Changing an antibody Fv against a DUF1492 domain protein

The target is the DUF1492 domain-containing protein of Ligilactobacillus saerimneri: MIPIDEKATIKKARQFLANDFQQFKALALSRYNMPSGMPSLVAVSGGAVDTVEKRQVAGVDAVAVVDAVRDTLGKMRPDNAKLIELKYINGVRVVDIACRIGYSERGTYKLINQALLEFGMLYGLIVWG

The starting binder, with heavy (HC) and light (LC) chains each numbered sequentially: VH: QVQLKESGPGLVAPSQSLSITCTVSGFSDTPYNDNWVRQPPGKGLEWLGMINDDGETLYNSALKSRLSISKDNSKSQVFLKMNSLHTDDTARYYCARYRGLSRAYWGQGTTLTVSS VL: DIQMTQSPASLSASVGETVTITCRASGNIDNELAWYQQKQGKSPQLLVYYASRLADGVPSRFSGSGSGTQYSLKINSLQPEDFGSYYCQHGFIAPGTFGGGTKLEIK

In silico complex, binder last:
């Protein structure tokens, strides 16, 4: 039985949430802000124009990623999910999270890392040792 | 499981100083902070202050000049000291440990009476 | 310091009823509010943190809501063990100013 590499799993989850997820979130949002004259791009596959089709394929993937993150947060312990939400959904700086929750910055990083580990395990970012 | 127990002098004269010790057992590696709260007889809760896992403190601003919170990690103890006691400081004093975001552990409290 | 005004001060209700307790902050606290339950002669117990998140082991009949300066604790289908005092507190889960309390009594 191969143990989980917790440190690497945390790193992978952090990189995903800090970078890839933010890009998918922005891409999913831009899909809903299409110029006037286009029909609603609510999660409907396919499209009549070349540019819309490419954005819909990427936007569908981006919406699917956003939905998968939301679903993962729903499976997590509520306190861990809240930490991910504060840092990676709402963009609150760790120094401000620490102040709000009454822990040191070092303690807050430990709590966030525990949340990142759970996220990585449930989302499918496990690194095996 | 985390358990907290307060111990203090019970009865103290006005103008003297209070020292209460909170002893914590069942400790884990999860980050925590420790808080002191008091409750005068028949009245509500009043937060006094806290000490976090790095020893940083924060105090109720109305009482800050009279309060000191410290800890001894080797003995798993947290200390509350309060100077210049008044009869109005008569209350039940609680310590509480918060662990993570969703867990709080409270002691049973210890009663302090400030009287001649 | 932010002041917390809690209402009502006391409330009578029957088992099975739904009750709502409110807490108003003197300024915007951005959901940094906790709810505590204290049964007579016992220590306080954390119920809700960050305005709406249930603490570990708290039954789902409790729910917190609100934003800005106005917050509520709702208790659905009251059980005999729910009677006691309730306090709001400014803070995510860590302490600050408490509200004055609400005593919930059996009718």

Nothing here is measured; every structure and outcome is a computed prediction.

Q: In round 1, LC Y50→L replaces a ring lying against target K82, and LC I93→N replaces a residue grazing target Y103. True or false: predicted binding weakens.

A: True, so the start remains the working design. LC L50 rests on target P78 instead, LC N93 brushes R100, and HC S102 loses its hydrogen bond to D79. Losing the ring's cover over K82 may matter, but neither change is tested alone.

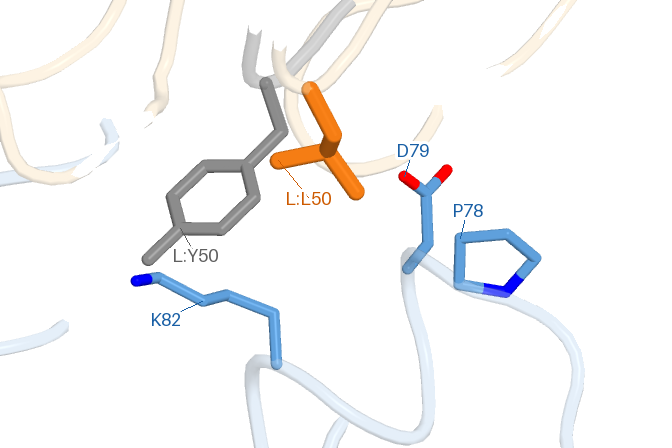
LC Y50→L near target P78, D79 and K82, with the old binder overlaid on the new pose (old side chain gray, new orange, target blue). The close-ups each come from a single predicted structure, whose polar contacts are dashed; only those that persist from model to model count as bonds in the text.

Q: Round 2 combines HC N52→L, HC G100→W and LC E32→W. The old residues respectively touch target Y103 and S104, hydrogen-bond through the backbone to Y103, and form a salt bridge with R100. Is the predicted effect on affinity positive, negative or null?

A: Negative. HC W100 reaches target D79, K82, L83 and I101, HC L52 meets G102 and Y103, and LC W32 touches I101. However, the binder shifts, and HC D54 loses its salt bridge to R106. Two tryptophans may be too bulky for the original fit.

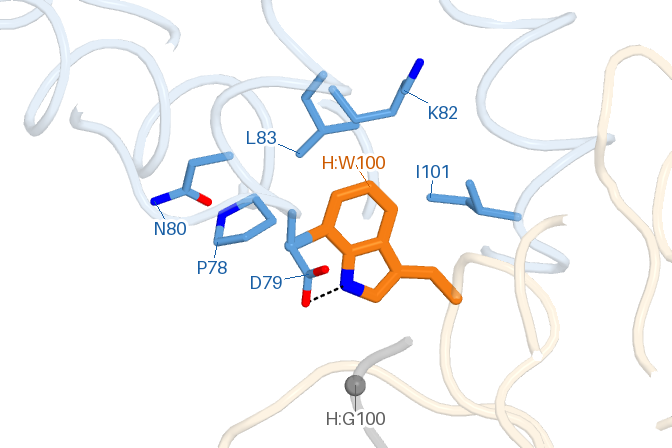
HC G100→W among target D79, K82, L83 and I101, with the old binder overlaid on the new pose.

Q: Round 3 makes LC R53→N, where the arginine has no lasting target contact. Is this variant predicted to bind worse than the working design?

A: No, better, and it becomes the working design. LC N53 settles against target P78, and HC S102 gains a hydrogen bond to R77. Removing a positive charge probably suits a patch bearing R77 and K82.

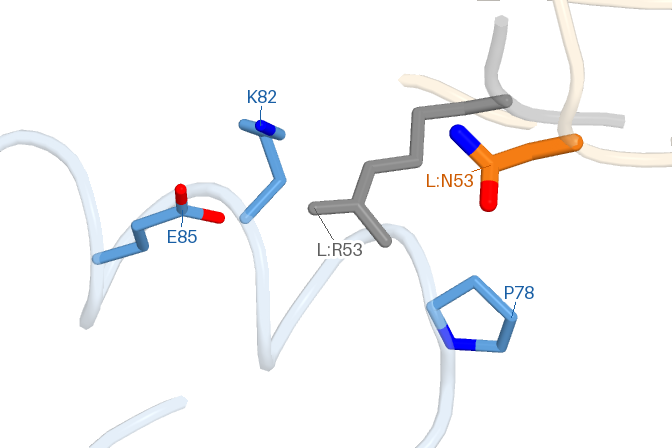
LC R53→N beside target P78, K82 and E85.

Q: HC S102 hydrogen-bonds to target R77 and D79. Would round 4's HC S102→H make modelled binding worse or better?

A: Neither, and serine stays. Histidine only skims both residues, so the serine's bonds seem dispensable, or their loss is offset.

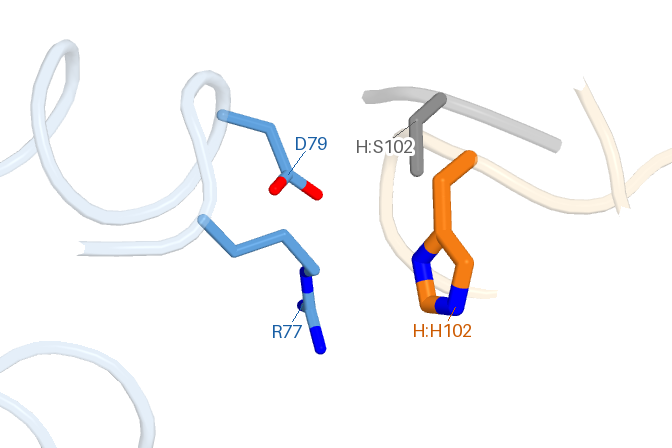
HC S102→H beside target R77 and D79.

Q: Round 5 pairs LC D30→E, at a salt bridge to target R100, with LC Y49→I, at a framework residue that lies against target D79 and hydrogen-bonds to its backbone. True or false: predicted binding weakens.

A: True, and both are dropped. LC E30 keeps the charge but finds no stable partner, while LC I49 hardly reaches D79. The longer acid may be poorly placed, though either change could be responsible.

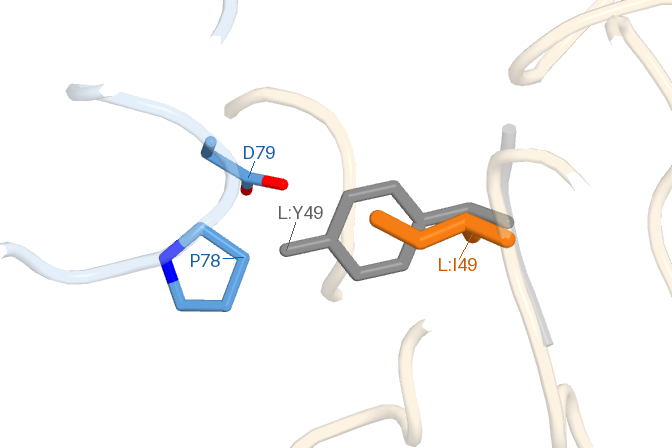
LC Y49→I near target P78 and D79.

Q: Round 6 tries HC R99→S, which only grazes target Y103 as arginine, and LC F92→Y, whose ring rests on target R100 and I101. Is the computed effect positive, negative or null?

A: Negative. HC S99 makes only faint contacts. LC Y92 gains a backbone hydrogen bond to R100 but leaves I101, perhaps because its hydroxyl sits poorly in a nonpolar spot.

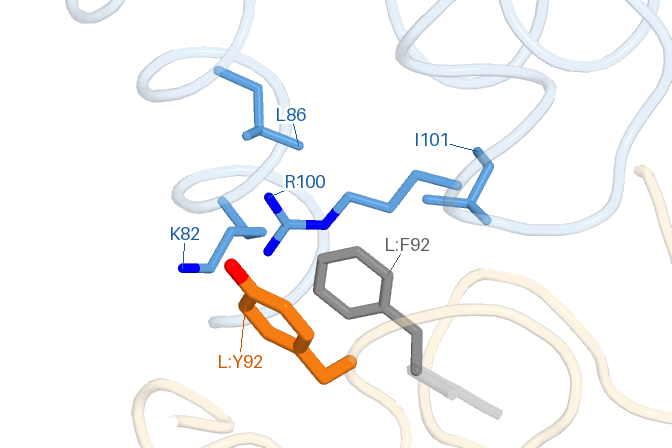
LC F92→Y near target K82, L86, R100 and I101.

Q: Round 7 makes HC P31→I, where proline nestles against target Y103, G107, K110 and L111. Is the variant expected to bind worse?

A: No, about equally, so proline stays. Isoleucine covers the same residues, suggesting that this patch wants hydrophobic surface more than proline's rigidity.

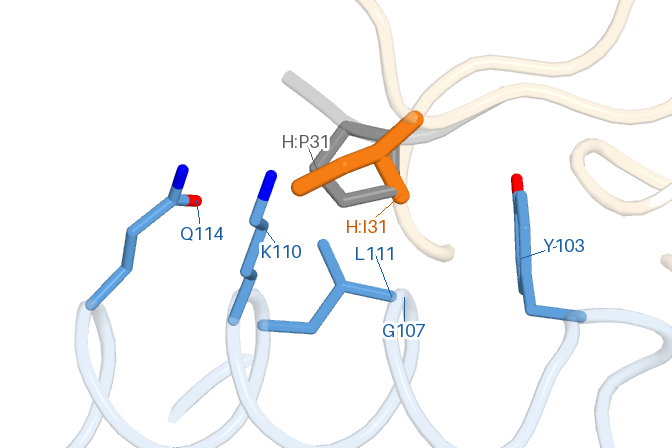
HC P31→I against target Y103, G107, K110 and L111.

Q: LC E32 lies against target R100 and forms a salt bridge with it. Would round 8's LC E32→P make predicted binding worse or better?

A: Neither, and it is not kept. Proline still touches R100, but the salt bridges from both LC 30 and LC 32 disappear. New contacts, including HC L101 on target K82 and LC Y50 on L86, may compensate.

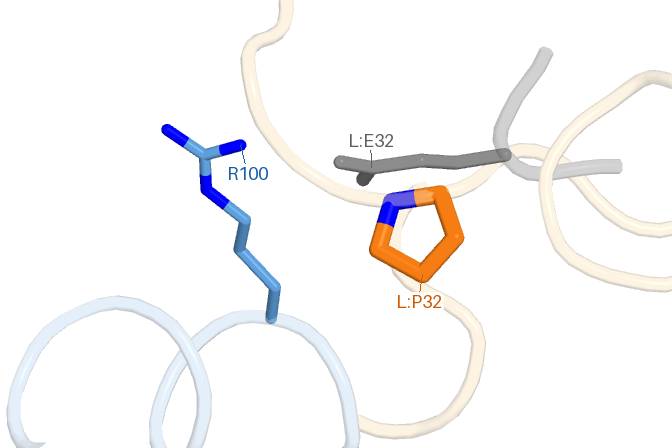
LC E32→P beside target R100.

Q: Round 9 combines LC F92→L, removing the ring on target R100 and I101, with LC A94→M, at a residue just within reach of target I101 and G102. True or false: predicted binding weakens.

A: False; it barely shifts, and neither is adopted. Both new side chains touch the target only lightly. The ring appears replaceable, at least by a nonpolar residue alongside this methionine.

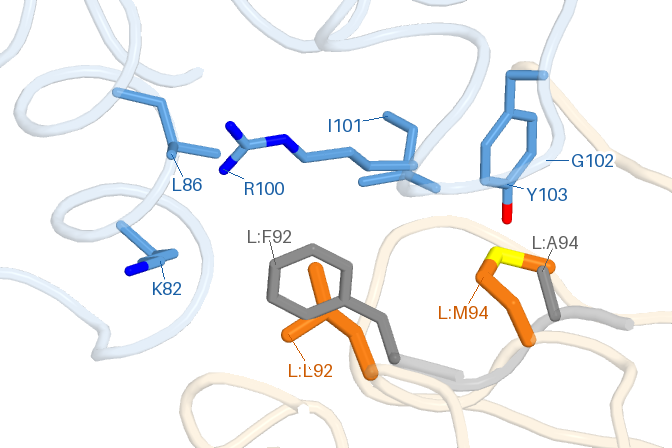
LC F92→L and LC A94→M near target R100, I101 and G102.

Q: HC D53 hydrogen-bonds to target S104. In round 10, is the predicted effect of HC D53→K positive, negative or null?

A: Strongly negative. No reliable pose emerges, so the new contacts are unknown. Lysine plausibly forfeits the S104 bond and brings positive charge close to target R106.

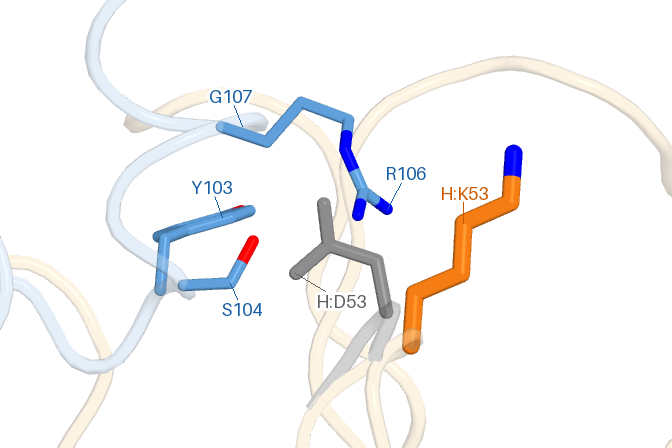
HC D53→K near target Y103, S104 and R106.

Q: Round 11 makes HC Y32→F, HC S102→D and LC N53→R. The old residues respectively graze target Y103, hydrogen-bond to R77 and D79, and rest on P78. Is the variant predicted to bind worse?

A: Yes. HC F32 still grazes Y103, and HC D102 forms a salt bridge with R77 but leaves D79. LC R53 puts its positive charge beside R77, a likely cost given round 3, although the three effects cannot be separated.

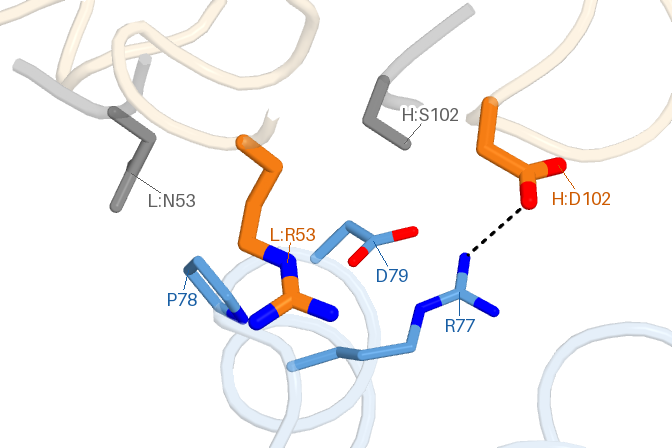
HC S102→D and LC N53→R around target R77, P78 and D79.

Q: Round 12 makes LC F92→Y alone, again altering the ring on target R100 and I101. Would modelled binding be worse or better?

A: Worse. Tyrosine again gains the backbone bond to R100 and leaves I101, and LC D30 loses its salt bridge. This change could therefore account for round 6. Since leucine is tolerated in round 9, the added hydroxyl is the likely problem.

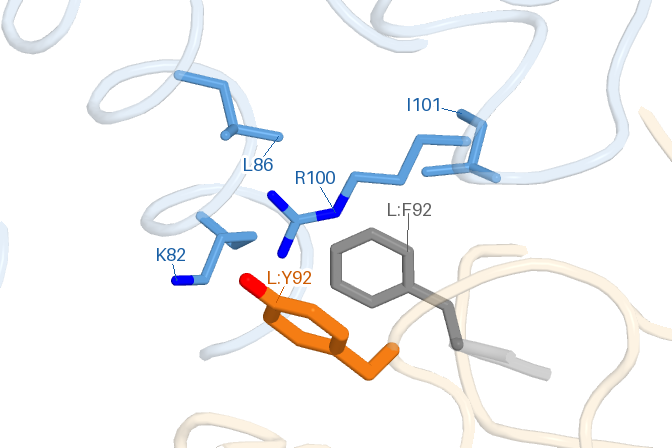
LC F92→Y alone, near target K82, L86, R100 and I101.

Q: Round 13 combines HC P31→L, HC R99→Y and LC Y49→P. The proline covers target Y103, G107, K110 and L111, the arginine grazes Y103, and the tyrosine touches and hydrogen-bonds to D79. True or false: predicted binding weakens.

A: False, it strengthens, and all three enter the working design. HC L31 covers G107, K110 and L111, HC Y99 skims Y103, and LC P49 makes no lasting contact. HC L101 gains a backbone bond to D79 and contact with K82. Other contacts vanish, so the gain has no clear structural explanation, though shedding another positive charge may help.

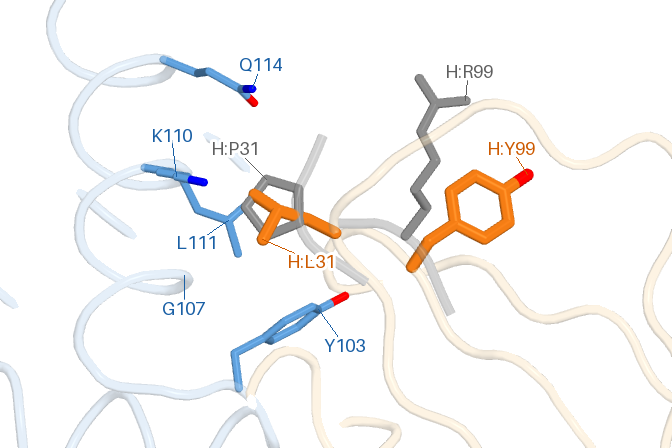
HC P31→L and HC R99→Y near target Y103, G107, K110 and L111.

Q: Round 14 pairs HC N33→S, at a hydrogen bond to the backbone of target G102, with LC E32→R, at the salt bridge to target R100. Is the computed effect positive, negative or null?

A: Strongly negative, with no trustworthy pose. Round 8 tolerates losing that salt bridge, so repulsion between the new arginine and R100 is a likelier cause. The serine may also contribute.

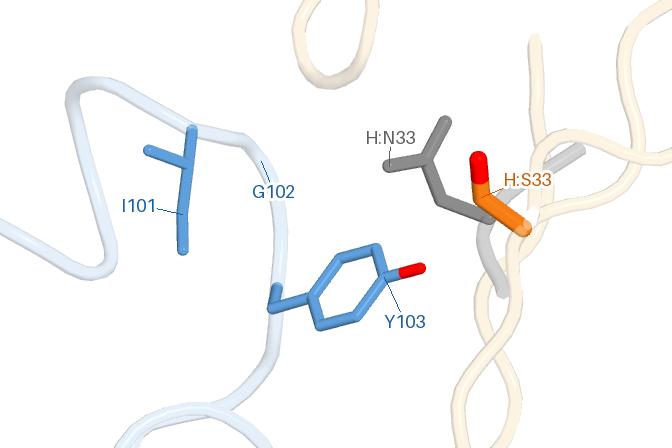
HC N33→S near target I101, G102 and Y103.

Q: Round 15 makes HC N33→L, at that same bond to target G102, and HC G100→M, where glycine's backbone bonds to target Y103. Is the variant predicted to bind worse?

A: No, better, and both are carried forward. HC L33 lies against Y103, while HC N52 now bonds to the G102 backbone. HC M100 keeps the backbone bond and spreads over D79, L83, Y103 and L111, as HC L101 gives up its packing. Flexible methionine plausibly fills a largely hydrophobic hollow, but the pair shares the credit.

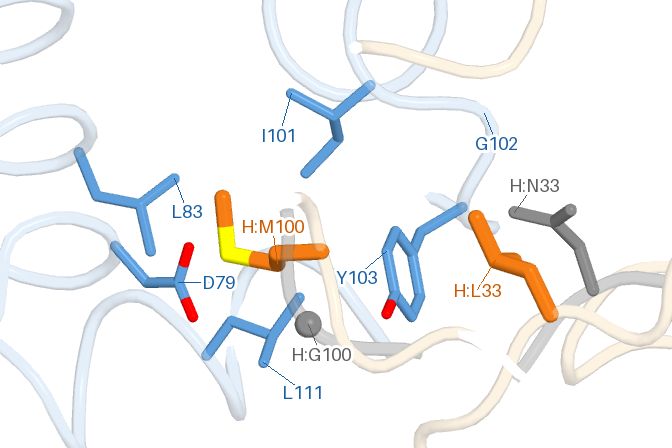
HC G100→M and HC N33→L among target D79, L83, G102, Y103 and L111.

Q: Round 16 tries HC L31→A, where leucine covers target G107, K110 and L111, and HC M100→F, where methionine touches target D79, L83, Y103 and L111. Would predicted binding be worse or better?

A: Much worse. HC A31 touches only Y103. HC F100 keeps methionine's contacts and adds I101, but HC L101 and HC S102 lose their backbone bonds to D79. Uncovering the helix, wedging in a rigid ring, or both may explain the drop.

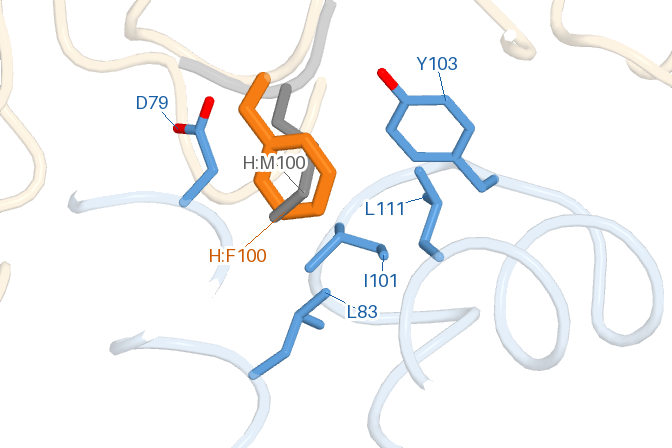
HC M100→F among target D79, L83, I101, Y103 and L111.

The best design comes from round 15 and is predicted to bind far better than the start. It carries HC P31→L, HC N33→L, HC R99→Y, HC G100→M, LC Y49→P and LC R53→N: VH: QVQLKESGPGLVAPSQSLSITCTVSGFSDTLYLDNWVRQPPGKGLEWLGMINDDGETLYNSALKSRLSISKDNSKSQVFLKMNSLHTDDTARYYCARYYMLSRAYWGQGTTLTVSS VL: DIQMTQSPASLSASVGETVTITCRASGNIDNELAWYQQKQGKSPQLLVPYASNLADGVPSRFSGSGSGTQYSLKINSLQPEDFGSYYCQHGFIAPGTFGGGTKLEIK

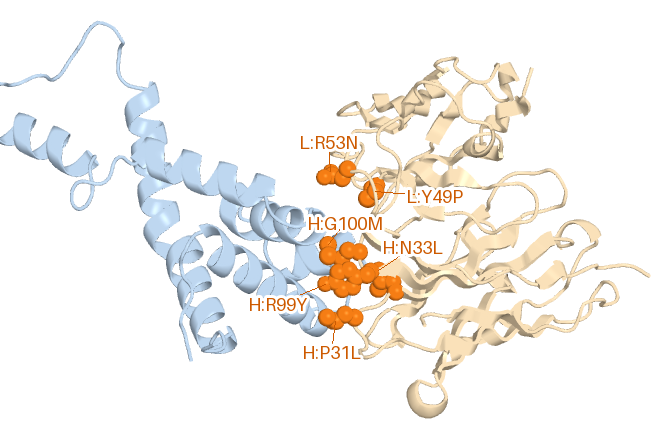
The whole final complex, with the target pale blue, the binder pale orange and the changed side chains as orange spheres.

The predictions favor hydrophobic cover around target Y103, L83 and L111: a residue larger than alanine at HC 31, with leucine at HC 33 and methionine at HC 100 as a pair. HC Y99 adds contact with L111 and a hydrogen bond to Q114. Aromatic rings at HC 100 fare poorly, though only tried alongside other changes.

Around that core, the models favor aspartates at HC 53 and 54 facing target S104 and R106, and neutral asparagine at LC 53 on P78. LC D30 and LC E32 pair with R100, although those salt bridges can be traded. LC Y50 and a nonpolar LC 92 cover K82, while the HC 101–102 backbone holds D79. Tyrosine at LC 92 is best avoided, as is positive charge at HC 53, LC 53 and probably LC 32, near the target's arginines.